The target is adenosylcobinamide kinase from Lachnospiraceae.

Target sequence: MILIIGGAYQGKQSYASKTYNLTDPDWKDGQTCTIEDLKTAKAVHHFHSFIRRELEEGGSVRDLAEMIWKENPDLIIVTDEVGYGIVPMDAKDREWREACGRVCTKLAAHAAQVVRVCCGIGTQLK

Starting minibinder: SSYKRLIEEELPIDKFPEDSVEELKERVVKNVKENPAFKNLESLRFRVVKREDGSRWLIIRFLQ

The two are predicted to dock like this:
């Protein structure tokens, strides 16, 4: 499992594609993909949007990291660091930010690599 | 949306020992120029900051 994090628009997906030799068919989009896609995909981007969708549909993301670790331990996960900067006051945005933090903490515990991307430049954190 | 957006990012200079600070800036500039999300970028500015623990950081400010 590889976790790629950073701010919006920092070139995280492009970085991952170059580093891990991925092409467009290898990617699932967290804005539209299903939980079944996560079990078989090589890579997913916009994972913070997948988390948002699950919460908006009344679902739980509590076990999401453990499910991915069990079902697809080689998944490459690209996500924005939700909550980097000023704290939003909207209750739904706070719930989303907290959920992203909890899920990503669990993912990072399982990941063989954690990389923060800033302006297309990767800093290995784990 | 606001008329302009200010974004700040940071890189830990000491984690890139093969790069001078100027080389690190050049890598940032190249990558930003190639990124479609920044096609309308008005300015890109750099600042070097030394933190209390002695670590050096490149602060990158985007105005869009």
């Amino acid at each position: 499992m590889i976790l790629i994090i950073g701010g919006a628009y920092q070139g995280k997906q492009s970085y991952a594609s170059k580093t891990y030799n991925l092409t467009d068919p290898d990617w699932k989009d967290g804005q539209t993909c299903t939980i079944e896609d996560l079990k078989t995909a090589k890579a997913v981007h916009h994972f913070h949007s997948f988390i948002r969708r699950e919460l908006e549909e009344g679902g739980s993301v509590r076990d999401l990291a453990e499910m991915i670790w069990k079902e697809n331990p080689d998944l490459i996960i690209v996500t924005d660091e939700v909550g980097y900067g000023i704290v939003p006051m909207d209750a739904k945005d706070r719930e989303w930010r907290e959920a992203c933090g909890r899920v990503c903490t669990k993912l990072a515990a399982h990941a063989a690599q954690v990389v923060r991307v800033c302006c297309g430049i990767g800093t290995q954190l784990k | 949306s606001s008329y302009k957006r200010l974004i700040e990012e940071e890189l830990p200079i000491d984690k890139f020992p093969e790069d001078s600070v100027e080389e690190l800036k050049e890598r940032v500039v190249k990558n930003v120029k190639e990124n479609p999300a920044f096609k309308n970028l008005e300015s890109l500015r750099f600042r070097v900051v030394k933190r209390e623990d002695g670590s050096r950081w490149l602060i990158i400010r985007f105005l869009q």

Every structure here, and every gain, loss or lack of change, is a computational estimate rather than a measurement.

Design 1 makes the swap E9R in the binder's first strand, where the glutamate rests against target Q10 and C118. It is predicted to bind worse, so the starting sequence remains the working design. The arginine keeps C118 but loses Q10, suggesting that a longer, positive side chain fits this spot less well.

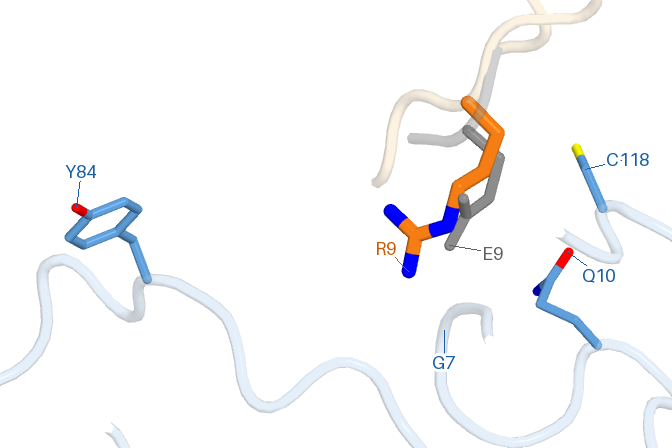
E9R beside target G7, Q10, Y84 and C118, with the old side chain gray, the new one orange and target residues blue. In every panel, a dashed line is a polar contact in that particular model; only those that persist from model to model count as bonds in the text.

Design 2 pairs E10V, at a strand residue grazing target Y84 and C118, with L24P, at a helix residue grazing target I121. The pair is predicted to be severely damaging. The binder cannot be placed reliably, possibly because proline disrupts the helix, though neither swap is tested alone.

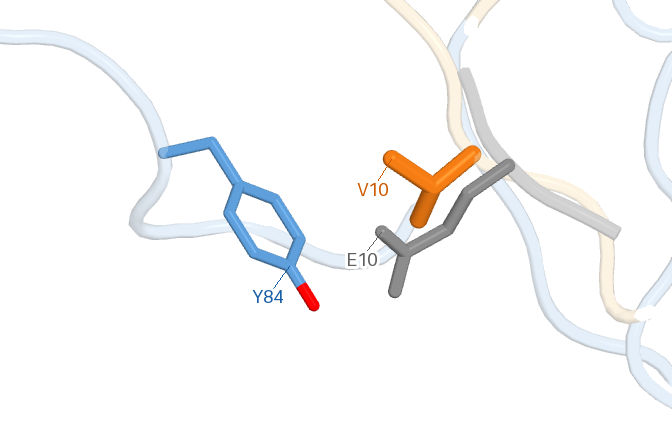
E10V with target Y84.

Design 3 changes two loop aromatics through F16S and F38I; they lie against target I121 and Y9, respectively. It scores far below the working design. No trustworthy binding geometry emerges, and removing both rings may take away too much nonpolar surface.

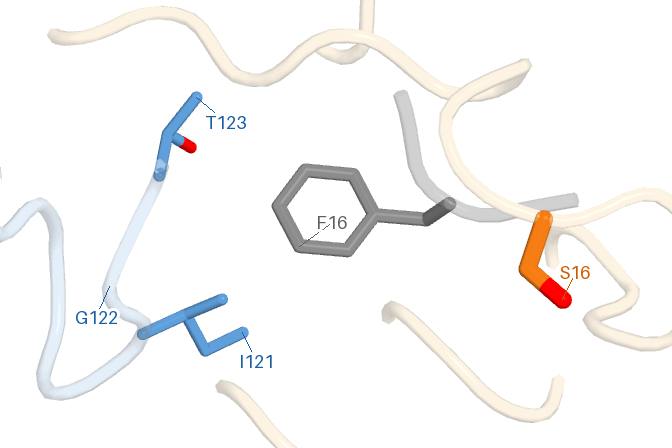
F16S with target I121, G122 and T123.

Design 4 combines L11V, F16L and F62Y. Binder L11 sits against target C118 and I121, F16 against I121, and third-strand F62 against C119. The calculation strongly disfavors the set and leaves the binding mode uncertain. Two smaller side chains and an added hydroxyl may together spoil the hydrophobic fit.

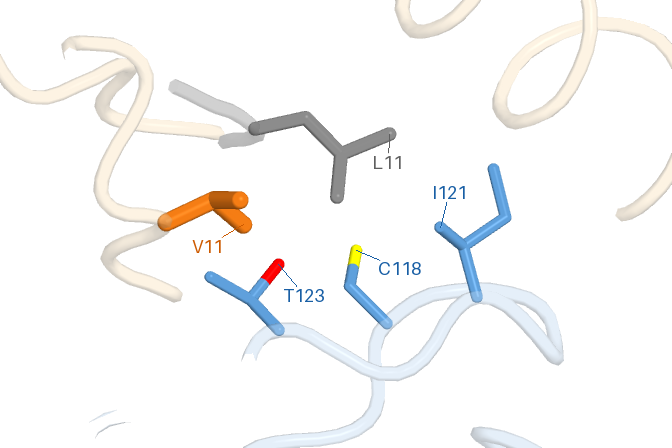
L11V with target C118, I121 and T123.

Design 5 carries F16H, at the ring touching target I121, and L44I, at a second-strand position without lasting target contact. It is predicted to bind better and becomes the working design. H16 forms a hydrogen bond to target T123, so a polar ring plausibly suits this spot, although a contribution from I44 cannot be excluded.

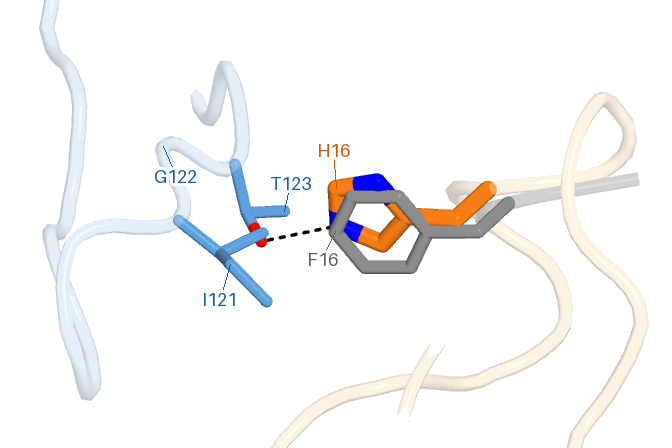
F16H with target I121, G122 and T123.

Design 6 introduces P12D, F38L and I60E. Binder P12 leans on target T123 and F38 on Y9, while I60 brushes C118 and C119. These swaps are predicted to diminish binding sharply. D12 and E60 hold no lasting contact, and L38 only skims Y9. Charges at formerly nonpolar positions and the loss of an aromatic pairing could each contribute.

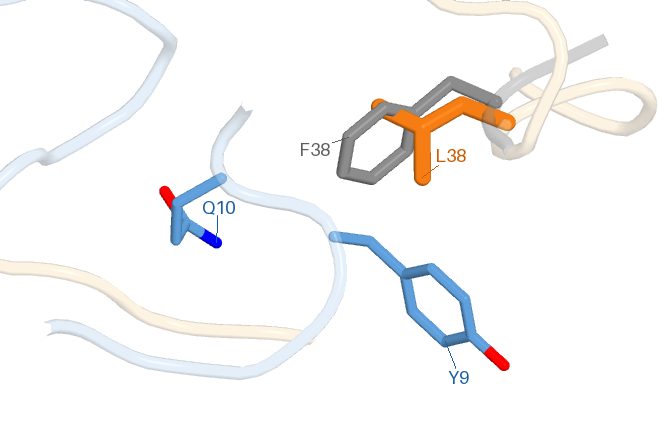
F38L with target Y9 and Q10.

Design 7 exchanges basic residues through K15R, R27K and R45K. Binder K15 touches target T123 and R27 touches I121, while R45 has no regular target partner. The set is predicted to be tolerated, without gain, and is not kept. Both contacts survive, R15 adds a hydrogen bond to the backbone of target Q124, and binder I60 settles against C119, so extra contacts need not improve a prediction.

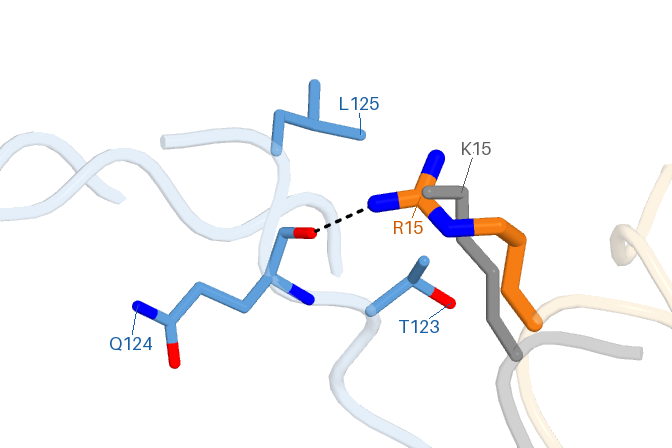
K15R with target T123, Q124 and L125.

Design 8 makes the single swap L11Y, at the strand leucine seated on target C118 and I121. It is predicted to bind far worse. The model finds no dependable placement, probably because tyrosine is too bulky or polar for the space leucine fills.

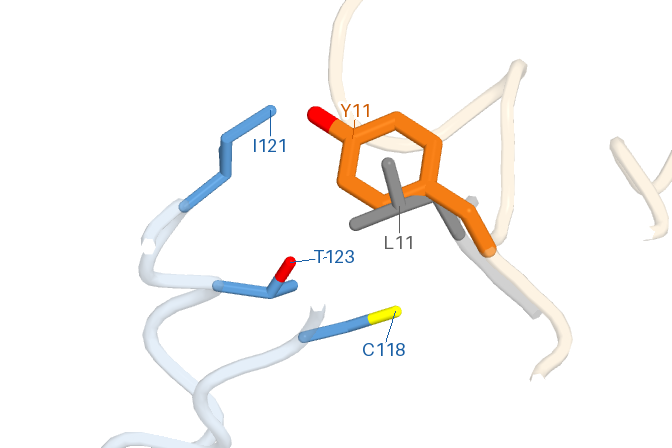
L11Y with target C118, I121 and T123.

Design 9 tries R61K at a third-strand position that does not steadily engage the target. It scores level with the working design, which stands. Lysine makes no lasting contact either, and preserving the charge presumably leaves little altered.

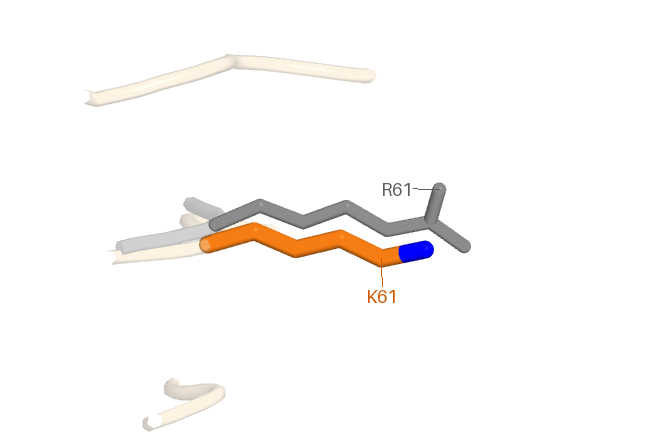
R61K, with no target residue near enough to draw.

Design 10 applies N35H to a loop asparagine that hydrogen-bonds to the backbone of target Y9. The swap is predicted to be highly damaging. Histidine loses that bond and merely brushes target Y9 and G11, suggesting that its ring cannot reproduce the amide's geometry.

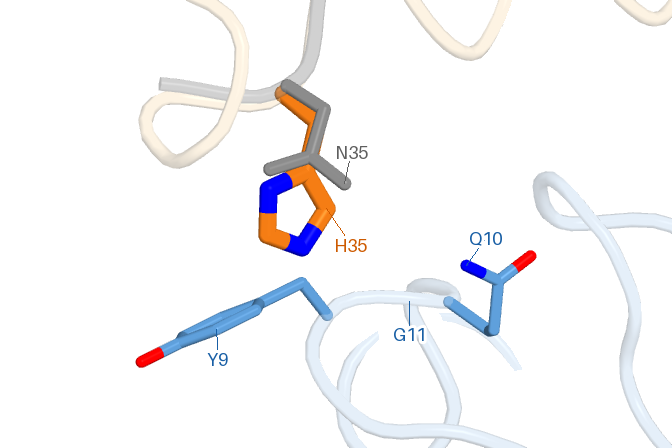
N35H with target Y9, Q10 and G11.

Design 11 places L24Q in the helix, where leucine lightly touches target I121. It scores far below the working design. Glutamine makes the same faint contact, so the interface does not explain the drop; leucine may instead support the binder's own core.

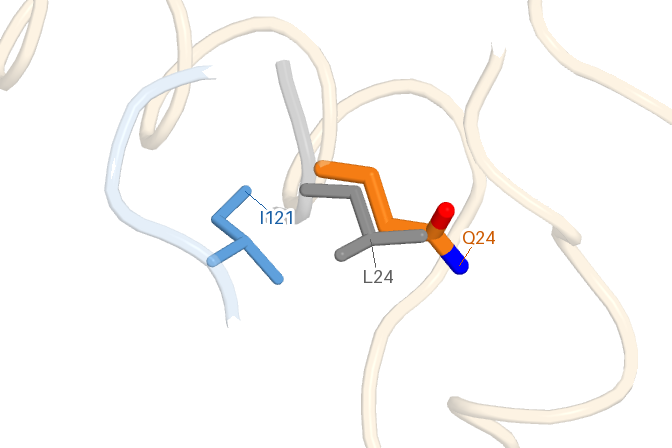
L24Q with target I121.

Design 12 groups E10S, E26Q and K50R. Binder E10 grazes target C118, and the other two have no persistent target contact. The calculation is essentially indifferent, and the swaps are set aside. S10 still grazes C118, consistent with these side chains contributing little here.

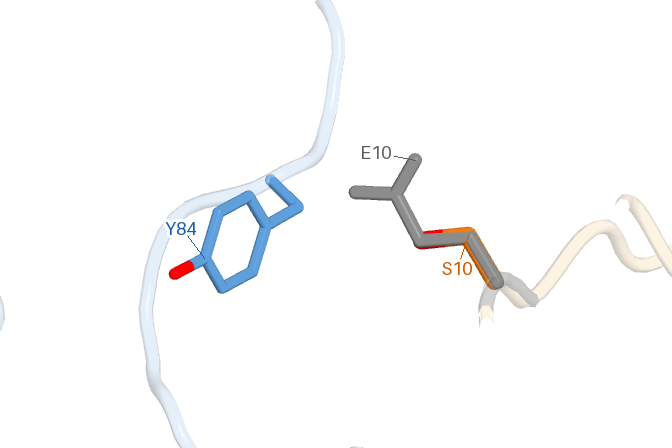
E10S with target Y84.

Design 13 uses V28A to shorten a helix residue lying against target C119. This is predicted to boost binding and enters the working design. Alanine still reaches C119, and binder I60 now presses on it too. The smaller side chain may let the cysteine sit closer to the third strand.

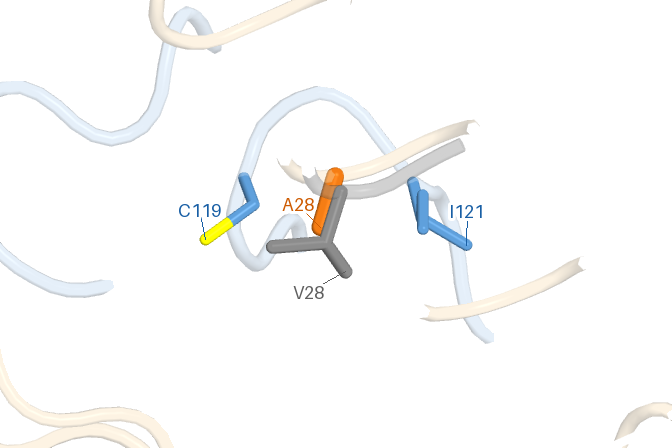
V28A with target C119 and I121.

Design 14 joins E10S, at the glutamate skimming target C118, to V49I, which has no regular target partner. Predicted binding is about unchanged, and neither is retained. S10 makes a backbone hydrogen bond to target R116, an interaction that needs no particular side chain and brings no evident benefit.

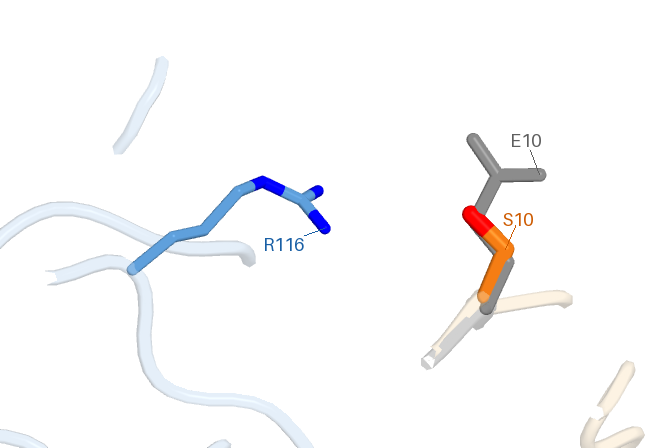
E10S with target R116.

Design 15 introduces rings through E9H, K15Y and A37Y, at residues touching target Q10, T123 and Y9, respectively. It is heavily disfavored by the calculation. No reliable complex is available to interpret, but crowding is plausible, for example where tyrosine replaces a small alanine.

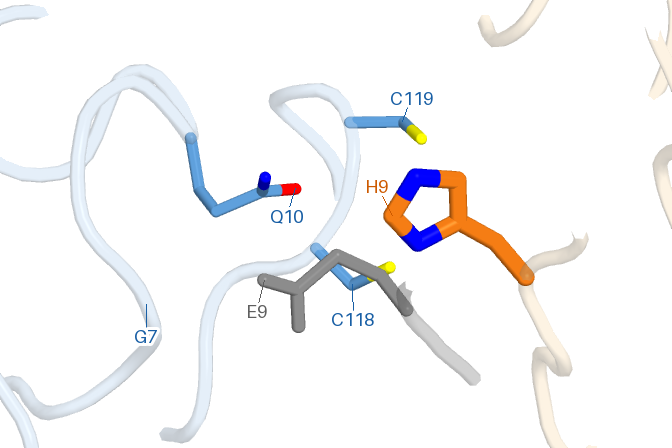
E9H with target G7, Q10, C118 and C119.

Design 16 collects S2H, R45K and V49I, all at positions without sustained target contact. They are predicted to be tolerated but bring no gain, so the working design stays. The new residues also fail to engage the target, which likely accounts for the neutral result.

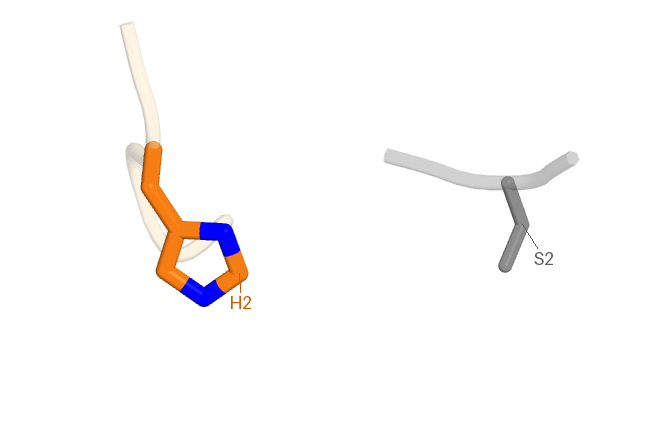
S2H, with the old binder laid onto the new pose and no target residue near enough to draw.

Design 17 combines E10S, E26Q and F62I. Binder E10 brushes target C118, E26 has no steady target partner, and F62 rests on C119. The combination is predicted to be advantageous and becomes the working design. S10 and Q26 behave like their predecessors, I62 only grazes C119, and binder A28 loses its close contact with that cysteine, so contacts do not explain the gain. E10S and E26Q appeared in a neutral set earlier, which hints at F62I without isolating it.

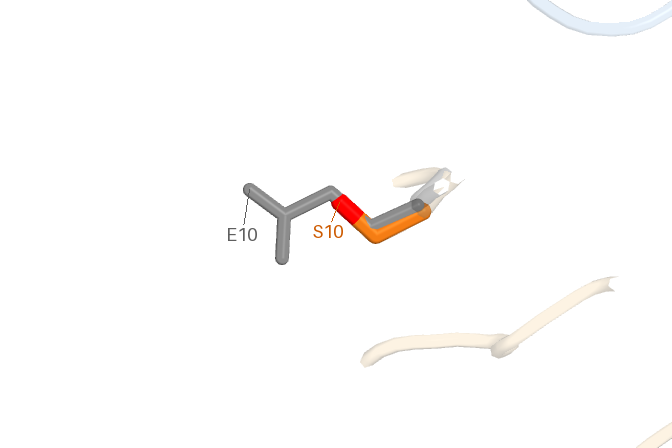
E10S, with no target residue close enough to show.

Design 18 puts L24Y at the helix leucine that lightly touches target I121. It is predicted to bind much worse and is dropped. Tyrosine touches I121 just as lightly, and binder E9 gains contact with target C118, neither of which accounts for the loss. As with glutamine, the binder's internal packing may suffer.

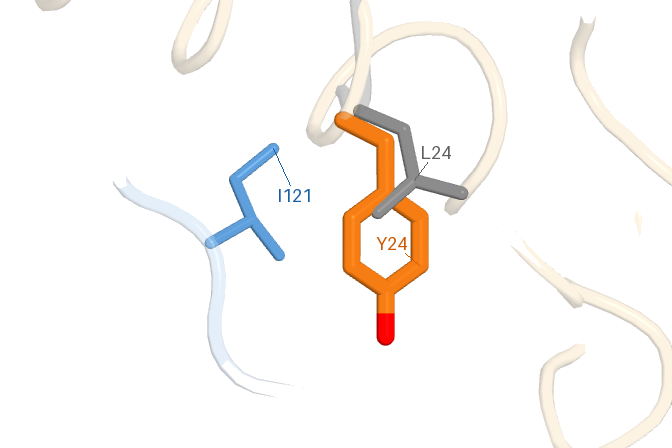
L24Y with target I121.

The best overall is design 17, which carries E10S, F16H, E26Q, V28A, L44I and F62I and is predicted to bind far better than the start.

Final sequence: SSYKRLIEESLPIDKHPEDSVEELKQRAVKNVKENPAFKNLESIRFRVVKREDGSRWLIIRILQ

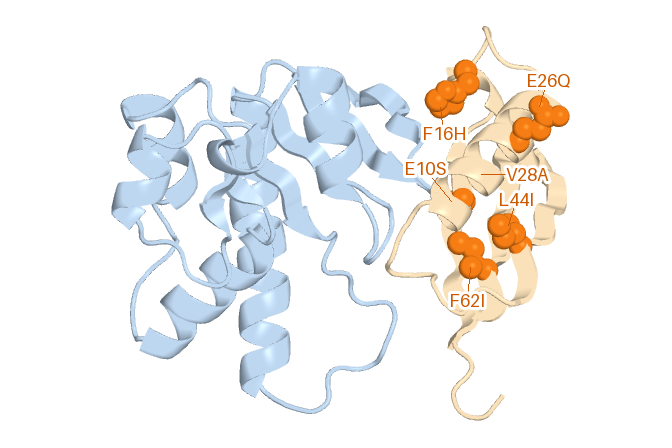
The whole final complex, with the target pale blue, the binder pale orange and side chains that differ from the start as orange spheres.

For this target, the predictions favor compact nonpolar side chains around C118, C119 and I121. Binder L11 covers C118 and I121, R27 also lies against I121, and V32 and I60 meet C119, whose backbone forms a hydrogen bond with binder N31. Nearby, alanine is favored over valine at binder position 28, and position 62 need not be aromatic. Target T123 is served by binder P12, a long basic residue at 15 and a hydrogen-bonding histidine at 16. At target Y9 and Q10, the favored arrangement keeps the binder's N35 amide, small A37, aromatic F38 and E9 glutamate.

The calculations argue against tyrosine at binder position 11, histidine at 35, arginine at 9 and replacing L24, despite its faint target contact. With less certainty about the individual swaps, they also disfavor shrinking the rings at 16 and 38, placing acids at 12 and 60, and adding rings at 9, 15 and 37. Mild swaps away from the interface, such as those at 45, 49, 50 and 61, are predicted to make little difference.